Notebook: nanobody variants against a WYL domain-containing protein

The target is a WYL domain-containing protein from Bacillota; the sequence used here may be one domain of it. The binder is a nanobody, a single antibody domain of 116 residues. Every structure and binding call below is computed by structure prediction; none is a measurement.

Target sequence: MPVNINFFRRSLCKNIFNAHQARWIRERTWHHSQQIEENPDGSLILTLKVSSLDAVKRWVMSFGAHAEVLSPPELQKEIKSDLQKMLQFYSN

Starting binder sequence: EVQLVESGGGQVETGGSLRLSCQASGSTSSIYRTAWFRQRPGKEREFVATINSAGTSTTYGSSVKGRFTISRDNAKSTVYLQMNSLKPEDTAVYYCYAIGDRQSSWGQGTQVTVSS

The two are predicted to dock like this:
């Protein structure tokens, strides 16, 4: 029976949180791989090394407009697509 | 590497307006956010305003909200700070700050003096 070990991979995901949300973000460990960079404007960059971008997408979107994905580009594109569809639900 | 040059400072009367510019050069595609800070005489450097690279998200310090507007022109790699209804308390050196991938940068500062 072949074992397919090549499906495991990790992606770097960078997220920036505004000063409002950053106060709460820095007080928890969200993921064992997280690394935090504090900025002078009170914002915070949180970098994760993950095997699934879908979980990160759901997590970052849960913060609404307080969080922005900086990388990778494929996650940014997925979020943009979802937000464009979601906006249609609330447009007149 | 990113270099920032501020301009547009000067002396203005209370109630007046100024527009500051922060022009970026070098690896400008690596900038995630640009912010304005100021240092008033005898005080620590304080946050004024920030804008994301797309120009779609802005945040202001409470002392300037409603009077100052941050904006950007990505074709010119320039971020602006429009300062209206200026008060003597706005007298400071204004600094531009770039939040970027693997690096952050400060500009040299530009003096704004608001006279009574």
């Amino acid at each position: 029976m072949p074992v397919n070990i090549n499906f495991f991979r990790r992606s770097l995901c960078k997220n920036i949180f505004n000063a409002h949300q950053a106060r709460w973000i820095r007080e928890r460990t969200w993921h064992h791989s997280q690394q935090i960079e504090e900025n002078p404007d009170g914002s915070l960059i949180l970098t994760l090394k993950v095997s699934s971008l879908d979980a990160v997408k759901r997590w970052v979107m849960s913060f609404g407009a307080h969080a922005e994905v900086l990388s990778p580009p494929e996650l940014q594109k997925e979020i943009k697509s979802d937000l464009q569809k979601m906006l249609q639900f609330y447009s007149n | 590497e990113v270099q920032l040059v501020e301009s547009g400072g000067g002396q203005v009367e209370t109630g007046g307006s100024l527009r500051l510019s922060c022009q970026a050069s070098g690896s400008t595609s690596s900038i995630y956010r640009t912010a304005w800070f100021r240092q008033r005489p005898g005080k620590e450097r304080e946050f004024v305003a920030t804008i994301n690279s797309a120009g779609t998200s802005t945040t202001y310090g409470s002392s300037v909200k409603g009077r100052f507007t941050i904006s950007r022109d990505n074709a010119k790699s320039t971020v602006y700070l429009q300062m209206n209804s200026l008060k003597p308390e706005d007298t400071a050196v204004y600094y531009c700050y770039a939040i970027g991938d693997r690096q952050s940068s400060w500009g040299q500062g530009t003096q704004v003096t608001v006279s009574s």

Numbering is sequential along each chain, not an antibody scheme. The target site is mixed. Strands supply Lys14, Ile16, Asn39, Ser43, Ile45, Glu68, Leu70 and Ser71, loops supply Asn18, Pro40, Asp41 and Ala65, and a helix supplies Ala19. It therefore offers greasy surface beside both positive and negative charge. In the starting model, binder CDR1 and CDR3 cover most of the strands, while framework Phe37, Phe47 and Trp106 lie against the target's Pro40–Asp41 loop. Each variant is compared with the parent, the best design so far, and its swaps carry forward only if it becomes the new parent.

Variant 1. Arg33His/Asn52Ala/Asp101Tyr. In the parent, binder Arg33 (CDR1) packs against target Ile16 and forms a salt bridge with Glu68. Asn52 (CDR2) only grazes Glu68, and Asp101 (CDR3) pairs with Lys14. Against the parent, the triple swap is predicted to leave an essentially unchanged binder, so the parent stays. His33 keeps Ile16 and hydrogen-bonds to Glu68, Tyr101 packs against Lys14, and Ala52 has no steady contact. The replacement contacts may roughly make up for the two lost charge pairs.

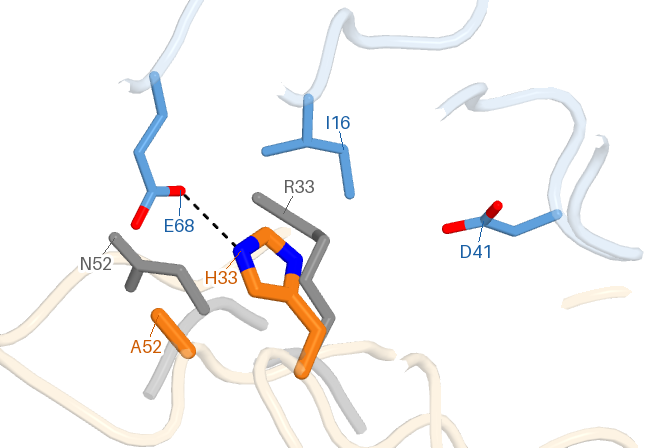
Close-up of Arg33His and Asn52Ala, with the old side chains gray, the new ones orange, and target Ile16, Asp41 and Glu68 blue. Here and below, any dashes link polar atoms that lie close in one sampled model; the description keeps to bonds found in a majority of the models.

Variant 2. Arg33Leu/Tyr97Lys/Ile99Asp. Arg33 touches target Ile16 and Glu68 as before; in CDR3, Tyr97 packs against Pro40 and Ile99 against Asn39. Predicted verdict: strongly destabilizing for binding. The parent stays. The model finds no reliable placement for the new side chains. Two charges replacing two packing side chains may be part of the trouble, but the three swaps cannot be separated.

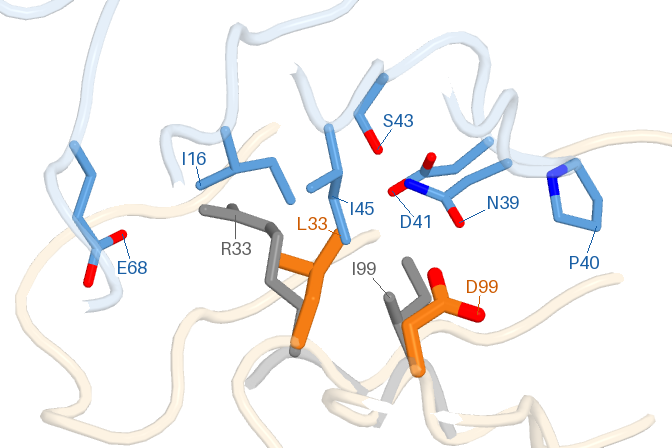
Close-up of Ile99Asp and Arg33Leu, laid onto the earlier design's pose, near target Ile16, Asn39, Pro40, Asp41, Ser43, Ile45 and Glu68.

Variant 3. Tyr32Met/Thr50Tyr/Ile99Thr. Tyr32 (CDR1) packs against target Ile45 and Leu70, Thr50 (CDR2) hydrogen-bonds to Asp41, and Ile99 sits on Asn39. The target bound by this variant is modelled as a complex that associates far less readily than the parent's, which stays. No trustworthy pose emerges, so there are no new contacts to read. Tyrosine is much bulkier than threonine and may crowd position 50, though any of the three could be responsible.

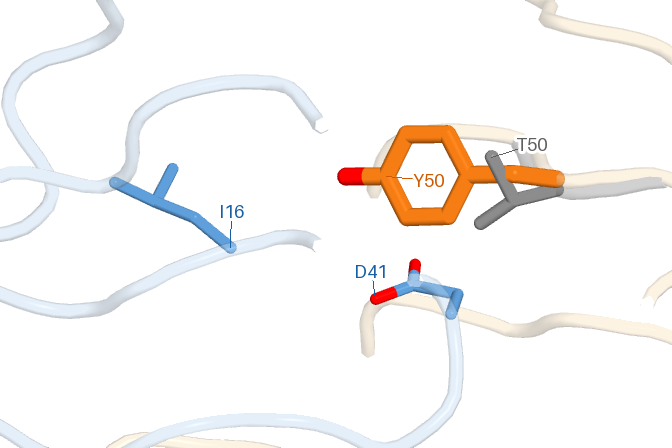
Close-up of Thr50Tyr, laid onto the earlier design's pose, near target Ile16 and Asp41.

Variant 4. Asn52Ser/Tyr97Glu/Asp101Trp. Asn52 makes its slight touch on target Glu68, Tyr97 packs against Pro40, and Asp101 pairs with Lys14. Against the parent, this set is predicted to leave a far poorer binder, and the parent stays. The interface is again unresolved. Glu97 would bring a negative charge close to the target's acidic Asp41, one plausible cost among three untested singly.

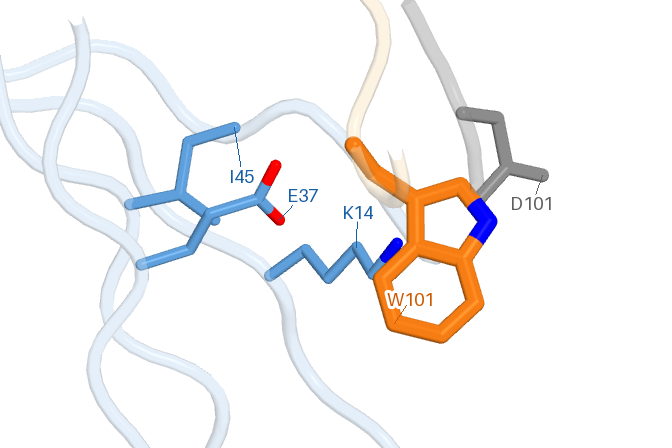
Close-up of Asp101Trp, laid onto the earlier design's pose, near target Lys14, Glu37 and Ile45.

Variant 5. Ile99Thr, alone. The parent's Ile99 packs against target Asn39. Predicted verdict: strongly destabilizing for binding. The parent stays. The model cannot place Thr99 with confidence. With a single swap the loss belongs to this position, probably because threonine is smaller and more polar than isoleucine and offers less greasy surface.

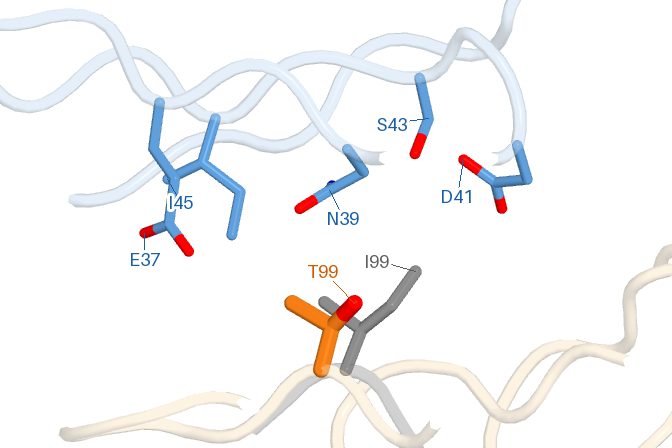
Close-up of Ile99Thr near target Glu37, Asn39, Asp41, Ser43 and Ile45.

Variant 6. Tyr32Thr/Ile99Val/Ser104Thr. Tyr32 covers target Ile45 and Leu70, Ile99 rests on Asn39, and Ser104 (CDR3) has no steady target contact. The target bound by this variant is predicted to associate far less readily than with the parent, which stays. No dependable arrangement is found, and nothing here shows which swap is to blame.

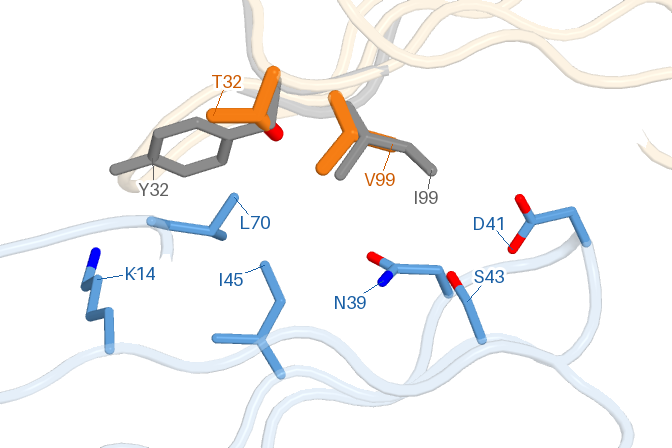
Close-up of Ile99Val and Tyr32Thr, laid onto the earlier design's pose, near target Lys14, Asn39, Asp41, Ser43, Ile45 and Leu70.

Variant 7. Arg33Asn, alone. Arg33 packs against target Ile16 and salt-bridges Glu68. Against the parent, this swap is predicted to leave a better binder, and Asn33 is carried forward. Asn33 hydrogen-bonds to target Asp41 and Ser43 instead. Elsewhere, Ser57 gains a hydrogen bond to Asn18, Thr59 packs against Ala19 and Ile99 reaches Asp41, while Phe37 loses Asp41. A shorter polar side chain seems to suit this polar spot, and may let neighbors settle closer.

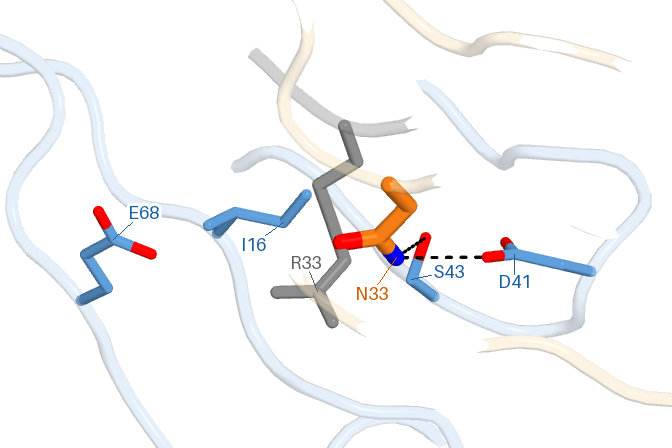
Close-up of Arg33Asn near target Ile16, Asp41, Ser43 and Glu68.

Variant 8. Tyr32Ser/Thr34Met/Ser53Arg/Asp101Ser. In the new parent, Tyr32 packs against target Ile45 and Leu70 and hydrogen-bonds to Lys14. Thr34 (CDR1) has no steady contact, Ser53 (CDR2) just brushes Glu68, and Asp101 pairs with Lys14. Predicted verdict: strongly stabilizing for binding. All four swaps carry forward. Ser32 hydrogen-bonds to Glu68, Arg53 packs against Glu68 and forms a salt bridge with it, and the backbone of Ser101 hydrogen-bonds to Lys14. Met34 still touches nothing steadily. Ile99 gains Ile16 but loses Asp41, and Thr59 loses Ala19. Arginine meeting glutamate is a likely contributor, though the four swaps came together.

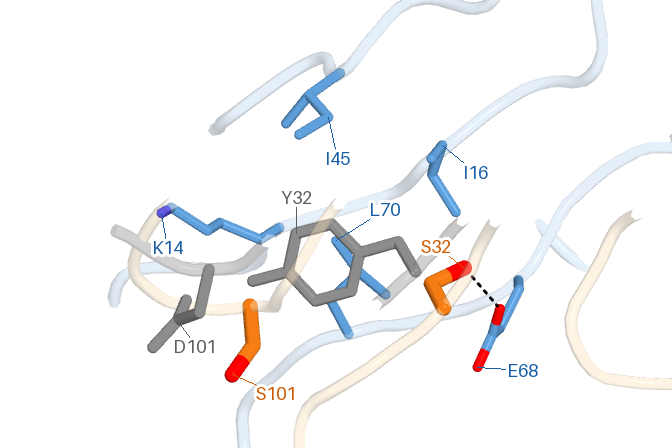
Close-up of Tyr32Ser and Asp101Ser near target Lys14, Ile16, Ile45, Glu68 and Leu70.

Variant 9. Ile99Val/Ser101Leu/Gln103Gly. Ile99 packs against target Ile16 and Asn39, Ser101 makes its backbone hydrogen bond to Lys14, and Gln103 (CDR3) has no steady contact. The target bound by this variant is predicted to associate more readily than with the parent, and all three swaps carry forward. Val99 keeps Asn39 but gives up Ile16, Leu101 packs against Leu70, and Gly103 remains without contact. Trp106 packs against Pro40 once more. Leucine against leucine is a natural greasy match and may help, but no swap is isolated.

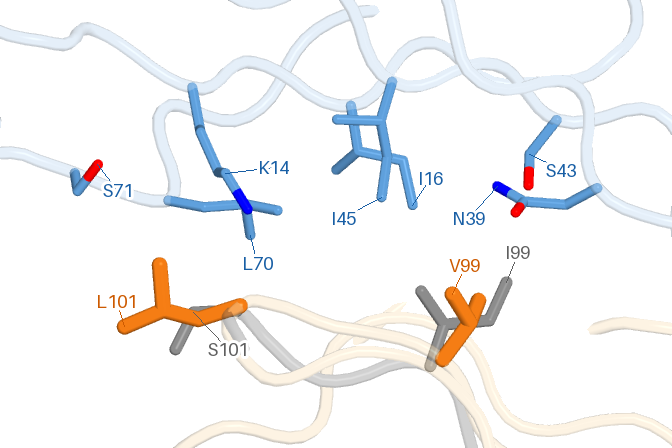
Close-up of Ile99Val and Ser101Leu near target Lys14, Ile16, Asn39, Ser43, Ile45, Leu70 and Ser71.

Variant 10. Ser57Thr, alone. Ser57 (CDR2) hydrogen-bonds to target Asn18. Against the parent, this swap is predicted to leave an essentially unchanged binder, so Ser57 stays. Thr57 makes only slight contact with Asn18. The lost hydrogen bond probably contributes little at this edge.

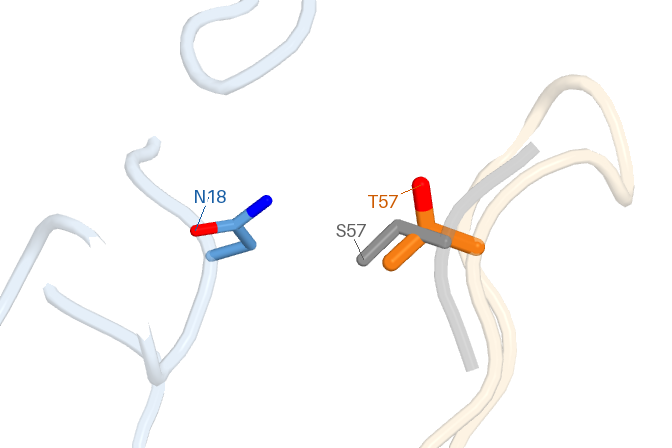
Close-up of Ser57Thr near target Asn18.

Variant 11. Ser32Arg/Ser57Asp/Tyr97Met. Ser32 packs against target Ile16 and hydrogen-bonds to Glu68, Ser57 bonds to Asn18, and Tyr97 packs against Pro40. Predicted verdict: strongly destabilizing for binding. The parent stays. Yet the new contacts look plentiful: Arg32 salt-bridges Glu68 and packs against Leu70, Asp57 bonds to and packs against Asn18, and Met97 covers Pro40 and Asp41. Ser104 also gains Pro40, while Phe37 loses Asp41 and Arg53 loses its packing on Glu68. These contacts do not explain so large a drop.

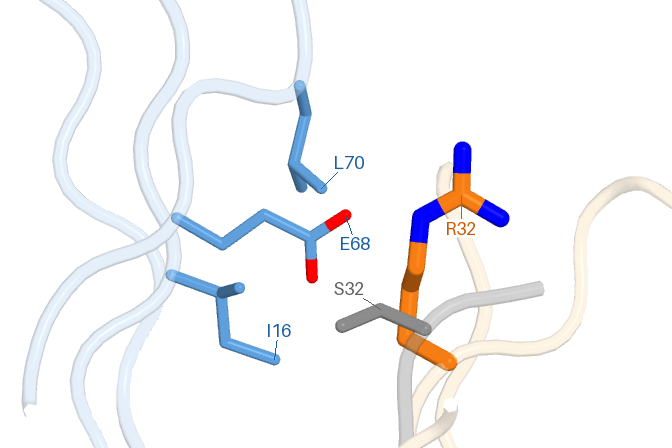
Close-up of Ser32Arg near target Ile16, Glu68 and Leu70.

Variant 12. Thr50Arg, alone. Thr50 hydrogen-bonds to target Asp41 and packs against it. The target bound by this variant is predicted to associate less readily than with the parent, which stays. The Arg50 side chain hydrogen-bonds to the backbone of Asp41, but Phe47 loses Asp41, Ser57 loses Asn18 and Val99 loses Asn39. The much larger side chain probably disturbs its neighbors, despite an opposite charge nearby.

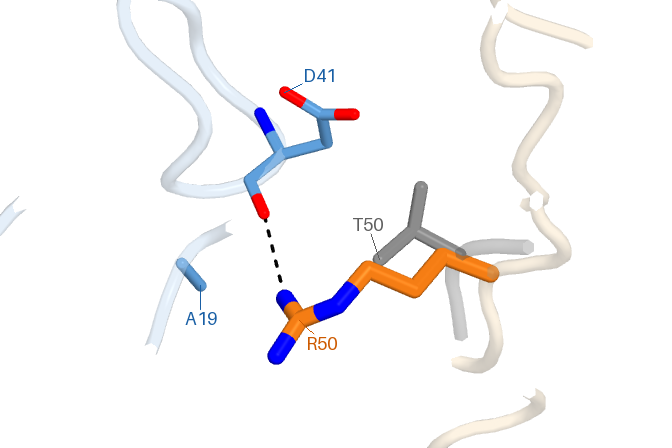
Close-up of Thr50Arg near target Ala19 and Asp41.

Variant 13. Arg53Phe, alone. Arg53 packs against target Glu68 and forms a salt bridge with it. Against the parent, this swap is predicted to leave a poorer binder, so Arg53 stays. Phe53 hardly meets Glu68. An uncharged ring cannot replace the salt bridge, which likely accounts for the loss.

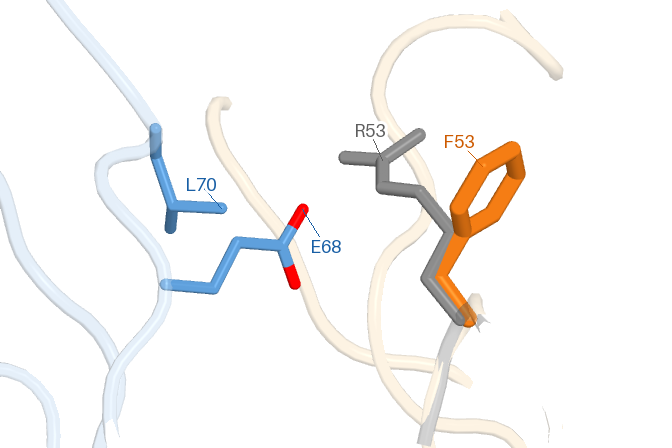
Close-up of Arg53Phe near target Glu68 and Leu70.

Variant 14. Ser32Thr/Asn52Tyr/Ser57Thr. Ser32 contacts target Ile16 and Glu68, Asn52 just reaches Ala65, and Ser57 hydrogen-bonds to Asn18. Predicted verdict: strongly destabilizing for binding. The parent stays. Thr32 keeps both old contacts and adds Leu70; Tyr52 packs against Asn18, and its side chain hydrogen-bonds to the backbone of Ala19; Thr57 has no steady contact. Ser57Thr alone changed little, so suspicion falls on the other swaps or the combination, but the contacts give no clear reason.

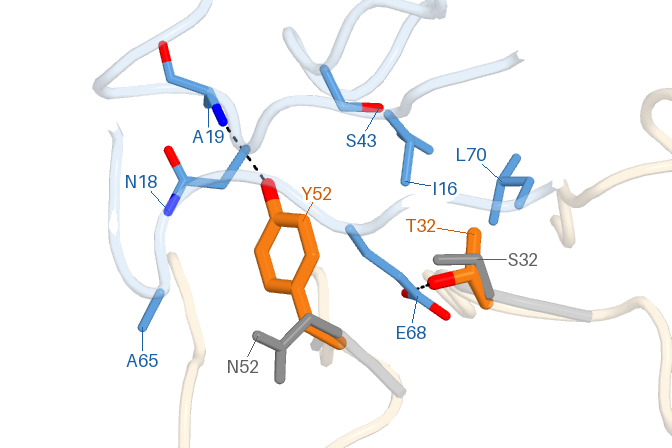
Close-up of Ser32Thr and Asn52Tyr near target Ile16, Asn18, Ala19, Ser43, Ala65, Glu68 and Leu70.

Variant 15. Ser32Leu/Thr50Tyr/Val99Tyr/Gly100Ile. Ser32 holds target Ile16 and Glu68, Thr50 holds Asp41, Val99 packs against Asn39, and Gly100 (CDR3) lightly touches Ile45 and Leu70. The target bound by this variant is predicted to associate far less readily than with the parent, which stays. The model offers no credible pose. All four replacements are larger, so crowding is a reasonable guess, with no single culprit.

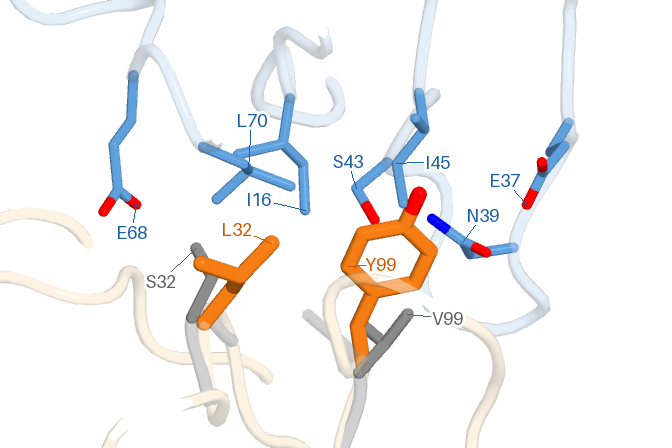
Close-up of Val99Tyr and Ser32Leu, laid onto the earlier design's pose, near target Ile16, Glu37, Asn39, Ser43, Ile45, Glu68 and Leu70.

Variant 16. Ser32Met/Thr50Val/Gly100Arg/Leu101His. The first three positions contact the target as in the previous entry's parent, and Leu101 packs against target Leu70. Against the parent, this set is predicted to leave a far poorer binder, and the parent stays. No side chain is placed reliably. Valine's side chain cannot hydrogen-bond to Asp41, which may matter, but the four swaps are not separated.

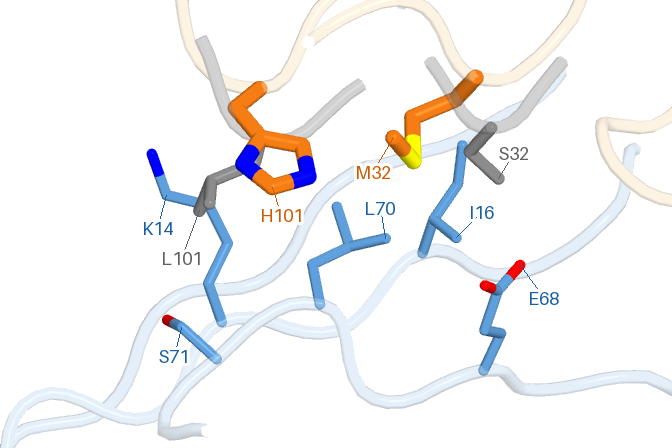
Close-up of Leu101His and Ser32Met near target Lys14, Ile16, Glu68, Leu70 and Ser71.

Variant 17. Asn33Phe, alone. Asn33 hydrogen-bonds to target Asp41. Predicted verdict: strongly destabilizing for binding. The parent stays. The pose is lost along with the contact. Phenylalanine is bulky and its side chain cannot form that hydrogen bond, a likely reason for the drop.

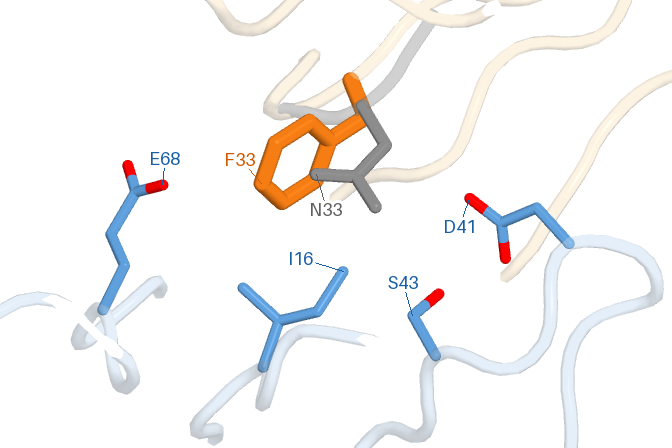
Close-up of Asn33Phe near target Ile16, Asp41, Ser43 and Glu68.

Variant 18. Arg53Val, alone. Arg53 packs against and salt-bridges target Glu68. The target bound by this variant is predicted to associate less readily than with the parent, which stays. Val53 scarcely touches Glu68. As with phenylalanine, the missing positive charge is the probable cause.

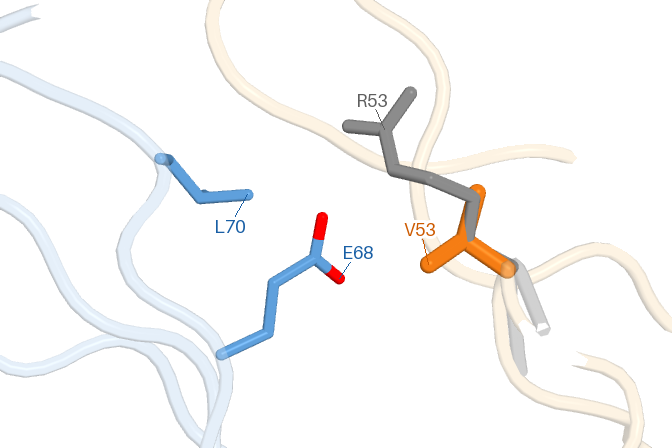
Close-up of Arg53Val near target Glu68 and Leu70.

The overall best is therefore the parent set by variant 9, predicted to bind far better than the starting design. It carries Tyr32Ser, Arg33Asn, Thr34Met, Ser53Arg, Ile99Val, Asp101Leu and Gln103Gly.

Final binder sequence: EVQLVESGGGQVETGGSLRLSCQASGSTSSISNMAWFRQRPGKEREFVATINRAGTSTTYGSSVKGRFTISRDNAKSTVYLQMNSLKPEDTAVYYCYAVGLRGSSWGQGTQVTVSS

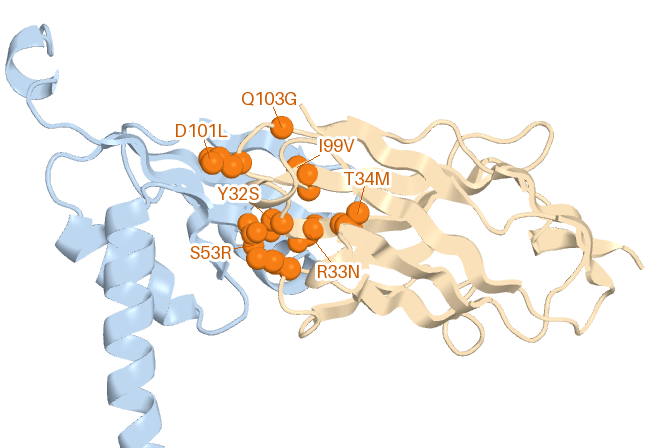
The whole final complex, target pale blue and binder pale orange, with side chains that differ from the start shown as orange spheres.

What this target wants from a binder

The clearest predicted preferences come from single swaps. Position 53 favors arginine, whose positive charge answers target Glu68; phenylalanine and valine both cost binding. Position 33 favors a compact polar side chain: asparagine, bonding to Asp41, improves on arginine, and phenylalanine fails badly. Position 50 favors small threonine against Asp41; arginine is worse, and tyrosine and valine appear only in failing combinations. Position 99 favors a greasy, branched side chain on Asn39. Threonine in place of isoleucine fails alone, while valine sits in one failing set and one improved set, so its own effect is open.

Other lessons are softer. Serine at 32, touching Ile16 and Glu68, belongs to the best design, but its replacements were only tried in company. Leucine at 101 suits Leu70, again without isolation. Tyr97, with Phe37 and Trp106, covers Pro40, and every set replacing Tyr97 did far worse. Gly100 is best left small until tested alone. Position 57 tolerates serine or threonine. The predictions favor keeping the Glu68 charge pair and the compact polar contacts at Asp41, and avoiding bulk at 33 and 50. They also warn that a longer list of contacts need not mean better predicted binding.